# A nanobody against glycine cleavage system protein H

The nanobody covered a largely β-strand surface of glycine cleavage system protein H from Limosilactobacillus, where aromatic and aliphatic side chains lay among acidic residues and short loops. All structures and effects on binding described here were computed, and none was measured.

Target sequence: MKTMDEYDDWWLVKEPSQEGTMVTIGFLSSRIQEWGHLLFLDLPMVGAILNRGDLFVSIEAANAITFSASPVTGKIIAINPALNGWVNHQASGSDWLMKLLIKD

Starting nanobody sequence: DVQLVESGGGLVQPGGSLRLSCAASESILPIRTMAWYRQGPGEQRELVAVINRYGVTDYADSVKGRFTISRDNAKNMVYLLMSNLRPEDTAVYYCNRWYNGPWGQGTQVTVSS

Predicted complex (target, then binder):
Amino acid sequence: MKTMDEYDDWWLVKEPSQEGTMVTIGFLSSRIQEWGHLLFLDLPMVGAILNRGDLFVSIEAANAITFSASPVTGKIIAINPALNGWVNHQASGSDWLMKLLIKD
Amino acid sequence: DVQLVESGGGLVQPGGSLRLSCAASESILPIRTMAWYRQGPGEQRELVAVINRYGVTDYADSVKGRFTISRDNAKNMVYLLMSNLRPEDTAVYYCNRWYNGPWGQGTQVTVSS
Repeated sequence: MKTMDEYDDWWLVKEPSQEGTMVTIGFLSSRIQEWGHLLFLDLPMVGAILNRGDLFVSIEAANAITFSASPVTGKIIAINPALNGWVNHQASGSDWLMKLLIKD
Repeated sequence: DVQLVESGGGLVQPGGSLRLSCAASESILPIRTMAWYRQGPGEQRELVAVINRYGVTDYADSVKGRFTISRDNAKNMVYLLMSNLRPEDTAVYYCNRWYNGPWGQGTQVTVSS
């Protein structure tokens, strides 16, 4: 069963999987509106283990250069290739950024 | 294949200071966010400080106001100036390119009275 939630800069959608809970995250539309269109994202690699509250992404946008903290503790299992590095399109709050496997 | 070598650790008393250094084998630093991490005994590696390619920084709450990350791109160096050290800062400190670059051996910092 999918659930959607919000934490800090992020929306989250949780889904069950064979290995635990998969969480898909992306930026809230309100944050993108504040920062302006995304220009460059410096992301961790697949396999990185994140702790909730630790900074993990560097954001370069039209009106902001900042960082964001992880909304979950878990392992990155997928990254949206369109949002890794130079962002060559107008990203929105509906774009997923990465998927993580979390411990239940 | 960028190699990262940490140095500058040691034994200090509470309230003391150390400066850690991270030497990169190639000039990759001007492009990437660099970070310091630490791992205490039996603990997970945790982020301490970050610096992006424009020199914008941020810190874990536990070290804000005490630690300063900086970079010298001409020398391929990243630094961590640690002030007002506490026993809970005892850890092996690692420099890395955002979680998943190659990890070095780290440099041990021990804060003990």

Numbering is sequential along each chain and follows no antibody scheme. Each step made two replacements in the baseline, the best design up to that point, so neither could be judged in isolation.

## CDR1 and CDR3 along the central strands

Step 1, T33N with W98R, was predicted to weaken binding. In CDR1, Thr33 had hydrogen-bonded to the target's Asp42 through both backbone and side chain. In CDR3, Trp98 had lain against target residues including Pro44, Leu55, Phe56, Val57 and Phe67, and bonded to the backbone of Asp42 and Phe56. The variant could not be placed reliably, so its contacts were unknown, but a charged arginine probably suited that nonpolar patch poorly.

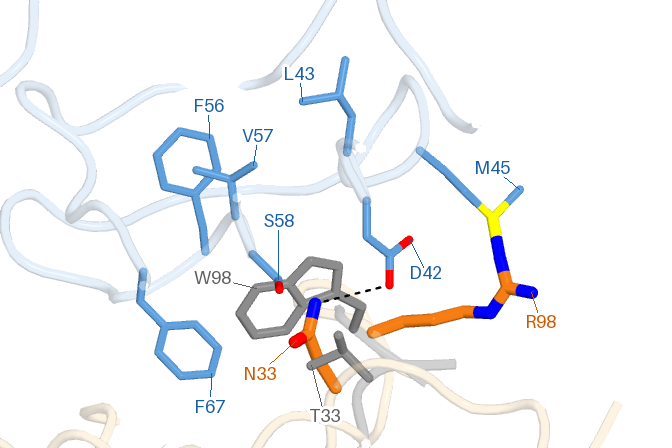
W98R and T33N near target Asp42, Phe56 and Phe67, with old side chains in gray, new ones in orange and target residues in blue. Only one of the repeated predictions is pictured each time, with dashes for its possible hydrogen bonds; some don't hold up in repeat predictions, and the text doesn't count them.

Step 2 combined L29S and N100T and was predicted to be neutral, leaving the baseline unchanged. CDR1 position 29 had no lasting contact with either side chain. In CDR3, Thr100 still rested on the target's Met45 but lacked the hydrogen bond from Asn100 to its backbone, suggesting that this bond mattered little.

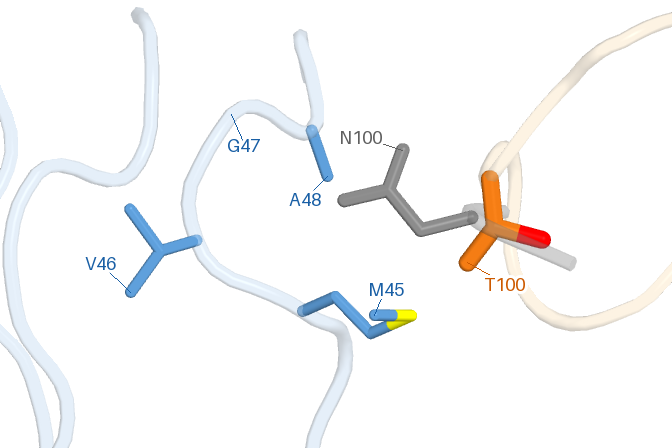
N100T beside target Met45, Val46 and Ala48.

With R32Y and Y99G, step 3 came out level in the prediction and was not kept. CDR1 position 32 only grazed the target's Asp42 before and after. Glycine gave up the packing of CDR3 Tyr99 on the target's Pro44, Ala48, Leu50 and Phe56, and its hydrogen bond to the Leu55 backbone. A new bond from binder Asn52 to target Ser58 may have compensated, though the contacts did not fully explain the tolerance.

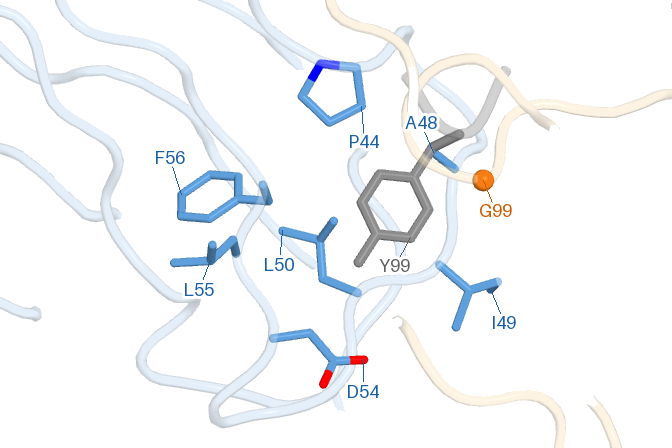
Y99G near target Pro44, Leu50, Leu55 and Phe56.

Step 4, D58E with Y99W, was predicted to strengthen binding, and both replacements entered the baseline. In CDR2, Glu58 lay against the target's Leu55 and Phe67 as the aspartate had. Trp99 kept the tyrosine's bond to the Leu55 backbone and its packing on Pro44, Leu50 and Phe56, while trading Ala48 for Asp54. The broader ring may have covered this patch better, although the longer acid could also have contributed.

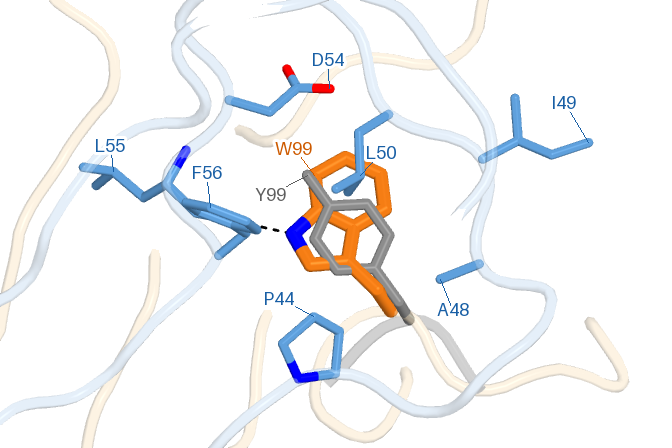
Y99W among target Pro44, Leu50, Asp54 and Phe56.

## CDR2 and the surface around Glu60 and Phe67

Step 5 introduced I28L and Y54I and came out far ahead in the prediction, becoming the baseline. CDR1 position 28 made no sustained contact either way. In CDR2, Tyr54 had packed against the target's Glu60 and Ile65 and hydrogen-bonded to Glu60, whereas Ile54 touched only Ile65. Binder Arg32 switched its salt bridge from Glu60 to Asp42, and binder Arg53 settled against the target's Phe40 and Trp86. Removing the bulky ring may have let both arginines find better positions.

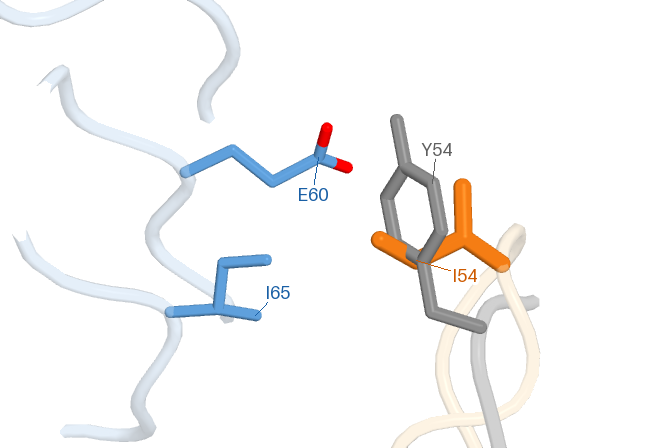
Y54I beside target Glu60 and Ile65.

The CDR2 replacements N52L and T57E, in step 6, were predicted to be strongly deleterious. Leu52 kept the asparagine's contact with the target's Phe67 and added Ser58, while position 57 still only brushed Phe67. However, binder Arg53 lost Phe40 and its salt bridge to Glu60, and Arg32 moved from Asp42 back to Glu60. The added packing apparently did not make up for disturbing the arginines.

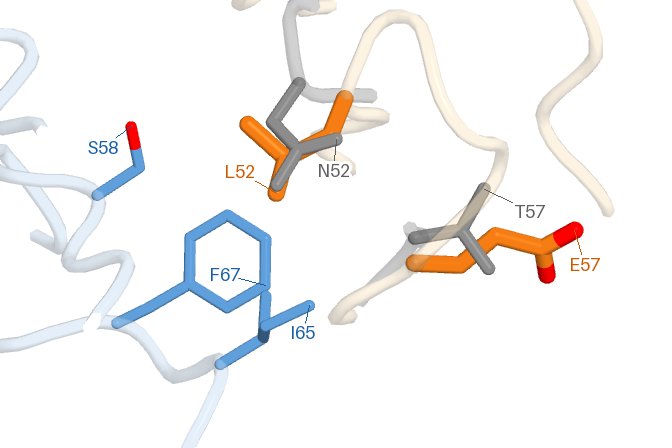
N52L and T57E near target Ser58, Ile65 and Phe67.

In step 7, R53L with W98I was predicted to weaken binding greatly. Leucine could not form Arg53's salt bridge to the target's Glu60, and it also lost Phe40 and Trp86. Ile98 retained only Phe56 and Val57 from the tryptophan's wide footprint and had no donor for the Asp42 backbone. Binder Arg32 again left Asp42 for Glu60. Nonpolar character alone seemed insufficient to replace these larger side chains.

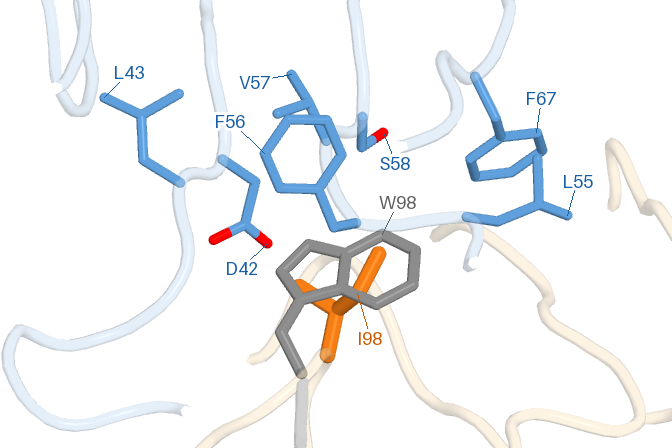
W98I near target Asp42, Phe56, Val57 and Phe67.

Step 8 paired R32Y with R53M and came out far behind in the prediction. By then, Arg32 lay on the target's Phe40, formed a salt bridge with Asp42 and hydrogen-bonded to Asn84, whereas Tyr32 merely skimmed Asp42. Met53 held none of Arg53's contacts. Both acids thus lost their charged partners. R32Y had been part of a neutral pair in step 3, but the arginine had been hardly engaged in that baseline.

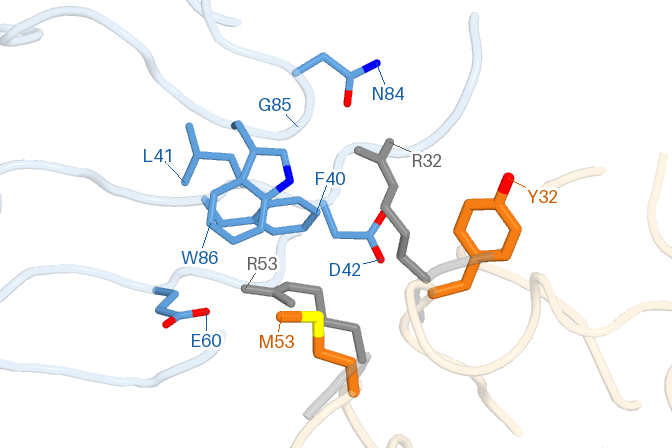
R32Y and R53M near target Phe40, Asp42, Glu60, Asn84 and Trp86.

## The patch between Asp42 and Phe56

T33W and R97L, in step 9, were predicted to weaken binding sharply. Trp33 kept the backbone bond to the target's Asp42, lost the threonine's side-chain bond and spread over Leu55, Phe56, Ser58 and Phe67. Binder Trp98, which used the same surface, lost its hold on Asp42, suggesting that the rings competed for space. In CDR3, Leu97 gave up only Arg97's faint contact with the target's Met45.

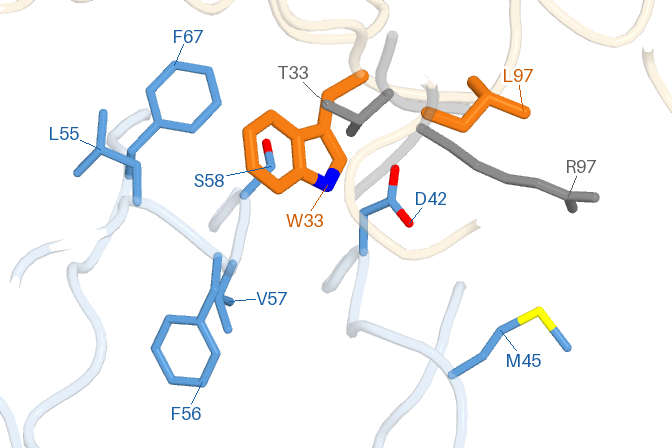
T33W and R97L near target Asp42, Met45, Phe56 and Phe67.

Step 10, T33R with W98V, came out far behind in the prediction. No dependable binding position emerged, so new contacts could not be assigned. Valine was probably too small to cover Trp98's patch, and an arginine near the target's Asp42 evidently did not rescue the design.

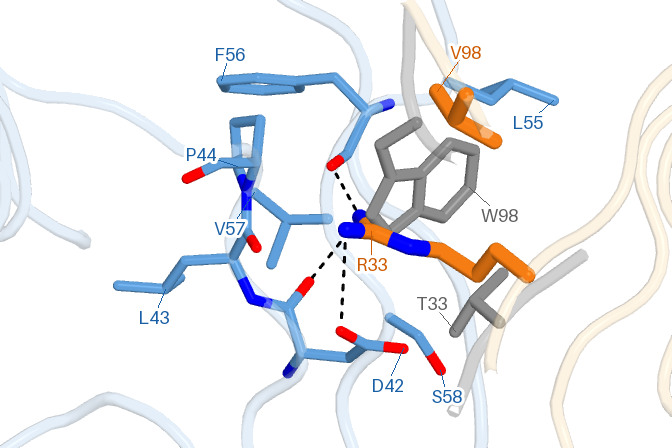
W98V and T33R near target Asp42, Pro44, Leu55 and Phe56.

Step 11 brought R32T and W98F, a pair predicted to be deleterious. Thr32 hardly reached the target's Asp42 and lost the arginine's links to Phe40 and Asn84. Phe98 still covered Leu55, Phe56, Val57 and Phe67, but not Asp42, Pro44 or Ser58. The smaller ring preserved much of the nonpolar packing, yet lacked the indole NH that could bond to the Asp42 backbone.

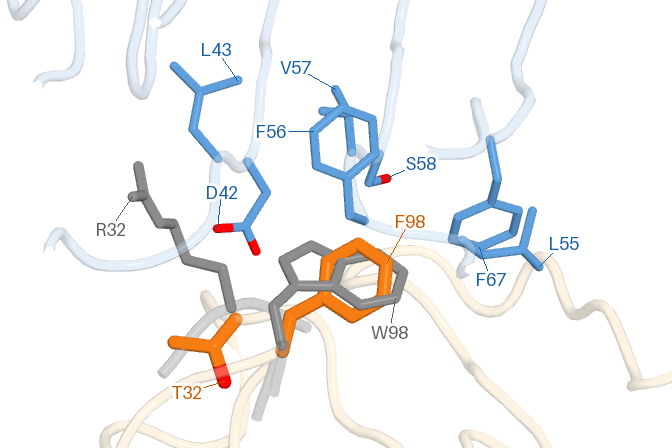
W98F and R32T near target Asp42, Leu55, Phe56 and Phe67.

For I54N with W99F, in step 12, the prediction was much weaker binding. Polar Asn54 made only glancing contact with the target's Glu60 and Ile65, giving up the isoleucine's packing. Phe99 stayed on Leu50, Asp54 and Phe56 but could not hydrogen-bond to the Leu55 backbone. Binder Arg32 also lost its salt bridge to Asp42. Since glycine at 99 had been tolerated in an earlier baseline, the changes around positions 54 and 32 may have mattered more.

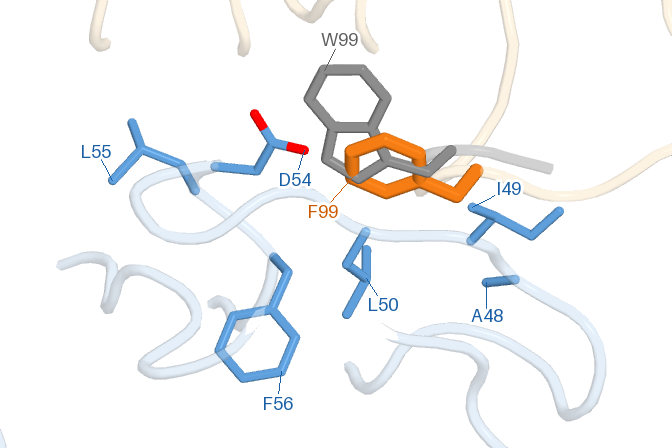
W99F beside target Leu50, Asp54, Leu55 and Phe56.

## The CDR2 and CDR3 contacts from Met45 to Phe67

Step 13, V50I with N100Y, came out behind in the prediction. In CDR2, Ile50 met the target's Phe67 as valine had, and Tyr100 packed on Met45, which Asn100 only brushed in this baseline. Elsewhere, binder Trp98 lost its contacts with Asp42, and framework Gln44 lost a hydrogen bond to the target's Asn51. The extra bulk may have nudged the nanobody out of its better fit.

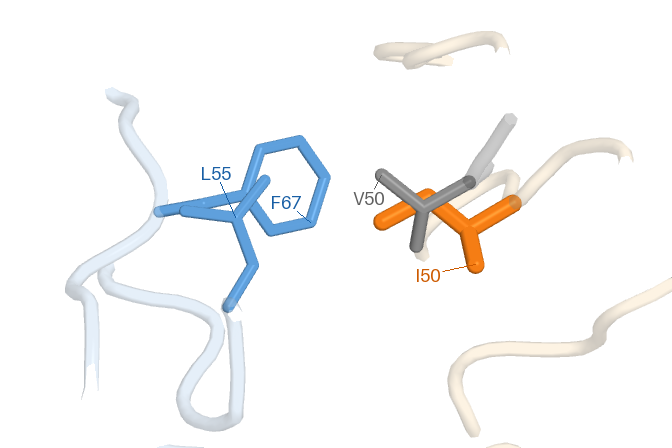
V50I beside target Leu55 and Phe67.

In step 14, I54Y and W98G were predicted to be highly deleterious. The restored Tyr54 regained its hydrogen bond to the target's Glu60, but Gly98 kept none of the tryptophan's contacts and the nanobody shifted. Binder Trp99 picked up the bond to the Asp42 backbone, as though partly filling the vacancy. Meanwhile, Thr33 lost its backbone bond to Asp42, Arg32 returned to Glu60 and Arg53 left Phe40.

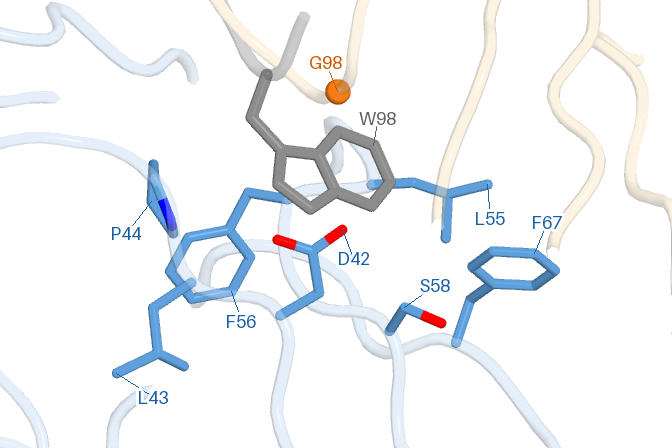
W98G near target Asp42, Pro44, Leu55, Phe56 and Phe67.

Step 15 replaced both CDR3 tryptophans, through W98N and W99G, and came out far behind in the prediction. Asn98 offered just a hydrogen bond to the target's Phe56 backbone, and Gly99 made only slight contact with Ala48 and Ile49. Binder Asn100 regained its bond to the Met45 backbone, but such polar contacts apparently could not replace the surface buried by the rings.

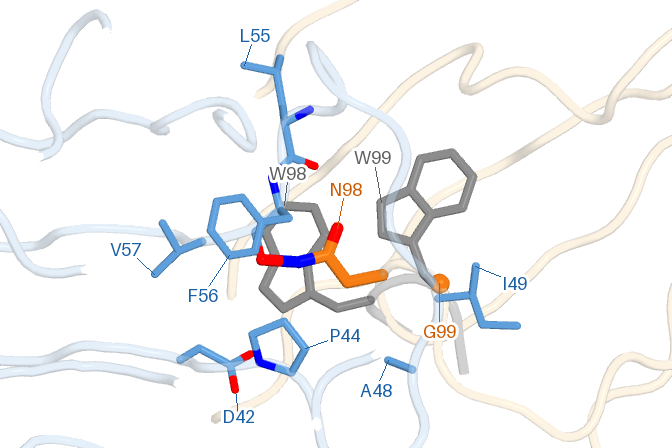
W98N and W99G near target Asp42, Ala48, Ile49 and Phe56.

I54L with N100L, in step 16, was predicted to weaken binding. Leu54 kept the contact with the target's Ile65 and also lay against Glu60, while Leu100 packed on Met45 more fully than asparagine had. The contacts gave no clear cause, although a nonpolar side chain against Glu60 may have been unfavorable.

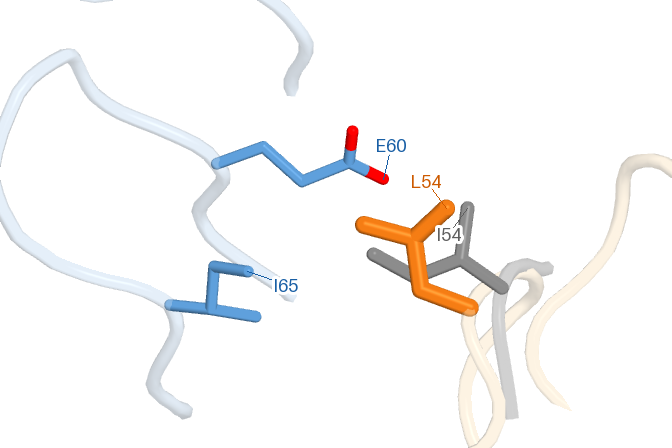
I54L beside target Glu60 and Ile65.

Step 17, T33F with R53K, was predicted to be strongly deleterious. The complex was too uncertain to assign contacts. Phenylalanine lacked the hydroxyl with which Thr33 had bonded to the target's Asp42. Lysine kept the charge that had paired with Glu60, but not the flat guanidinium group that probably helped Arg53 pack on Phe40 and Trp86.

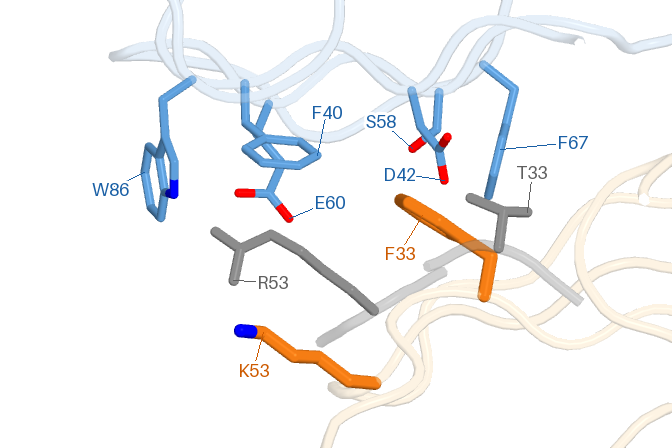
T33F and R53K near target Phe40, Asp42, Glu60 and Trp86.

## The interface as a whole

The best design was the baseline from step 5, carrying I28L, Y54I, D58E and Y99W. It came out far ahead of the starting nanobody in the prediction, with a confidently modelled interface.

Final nanobody sequence: DVQLVESGGGLVQPGGSLRLSCAASESLLPIRTMAWYRQGPGEQRELVAVINRIGVTEYADSVKGRFTISRDNAKNMVYLLMSNLRPEDTAVYYCNRWWNGPWGQGTQVTVSS

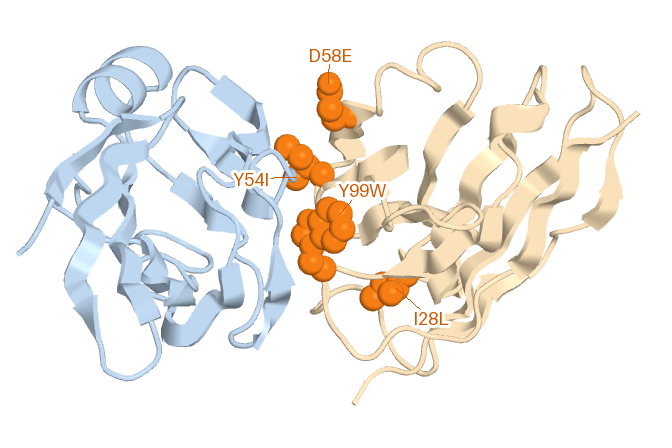
The final complex, with the target in pale blue, the binder in pale orange and side chains that differ from the start as orange spheres.

The predictions favored tryptophan at binder position 98, covering the target's Leu55, Phe56, Val57 and Phe67 while bonding to the Asp42 backbone. Every pair that replaced it came out behind. Beside it, they favored a small hydrogen-bonding threonine at 33, and arginines at 32 and 53, paired with the target's Asp42 and Glu60 and resting on Phe40.

At binder position 54, they favored a compact isoleucine against the target's Ile65. Trp99 and Glu58 were favored together, although position 99 appeared more tolerant than 98. The changes to avoid, always judged in pairs, were shrinking Trp98, replacing either engaged arginine, and adding bulk at 33, 50, 52 or 100. New packing at those positions repeatedly came with weaker predicted binding, often alongside lost contacts with the target's Asp42.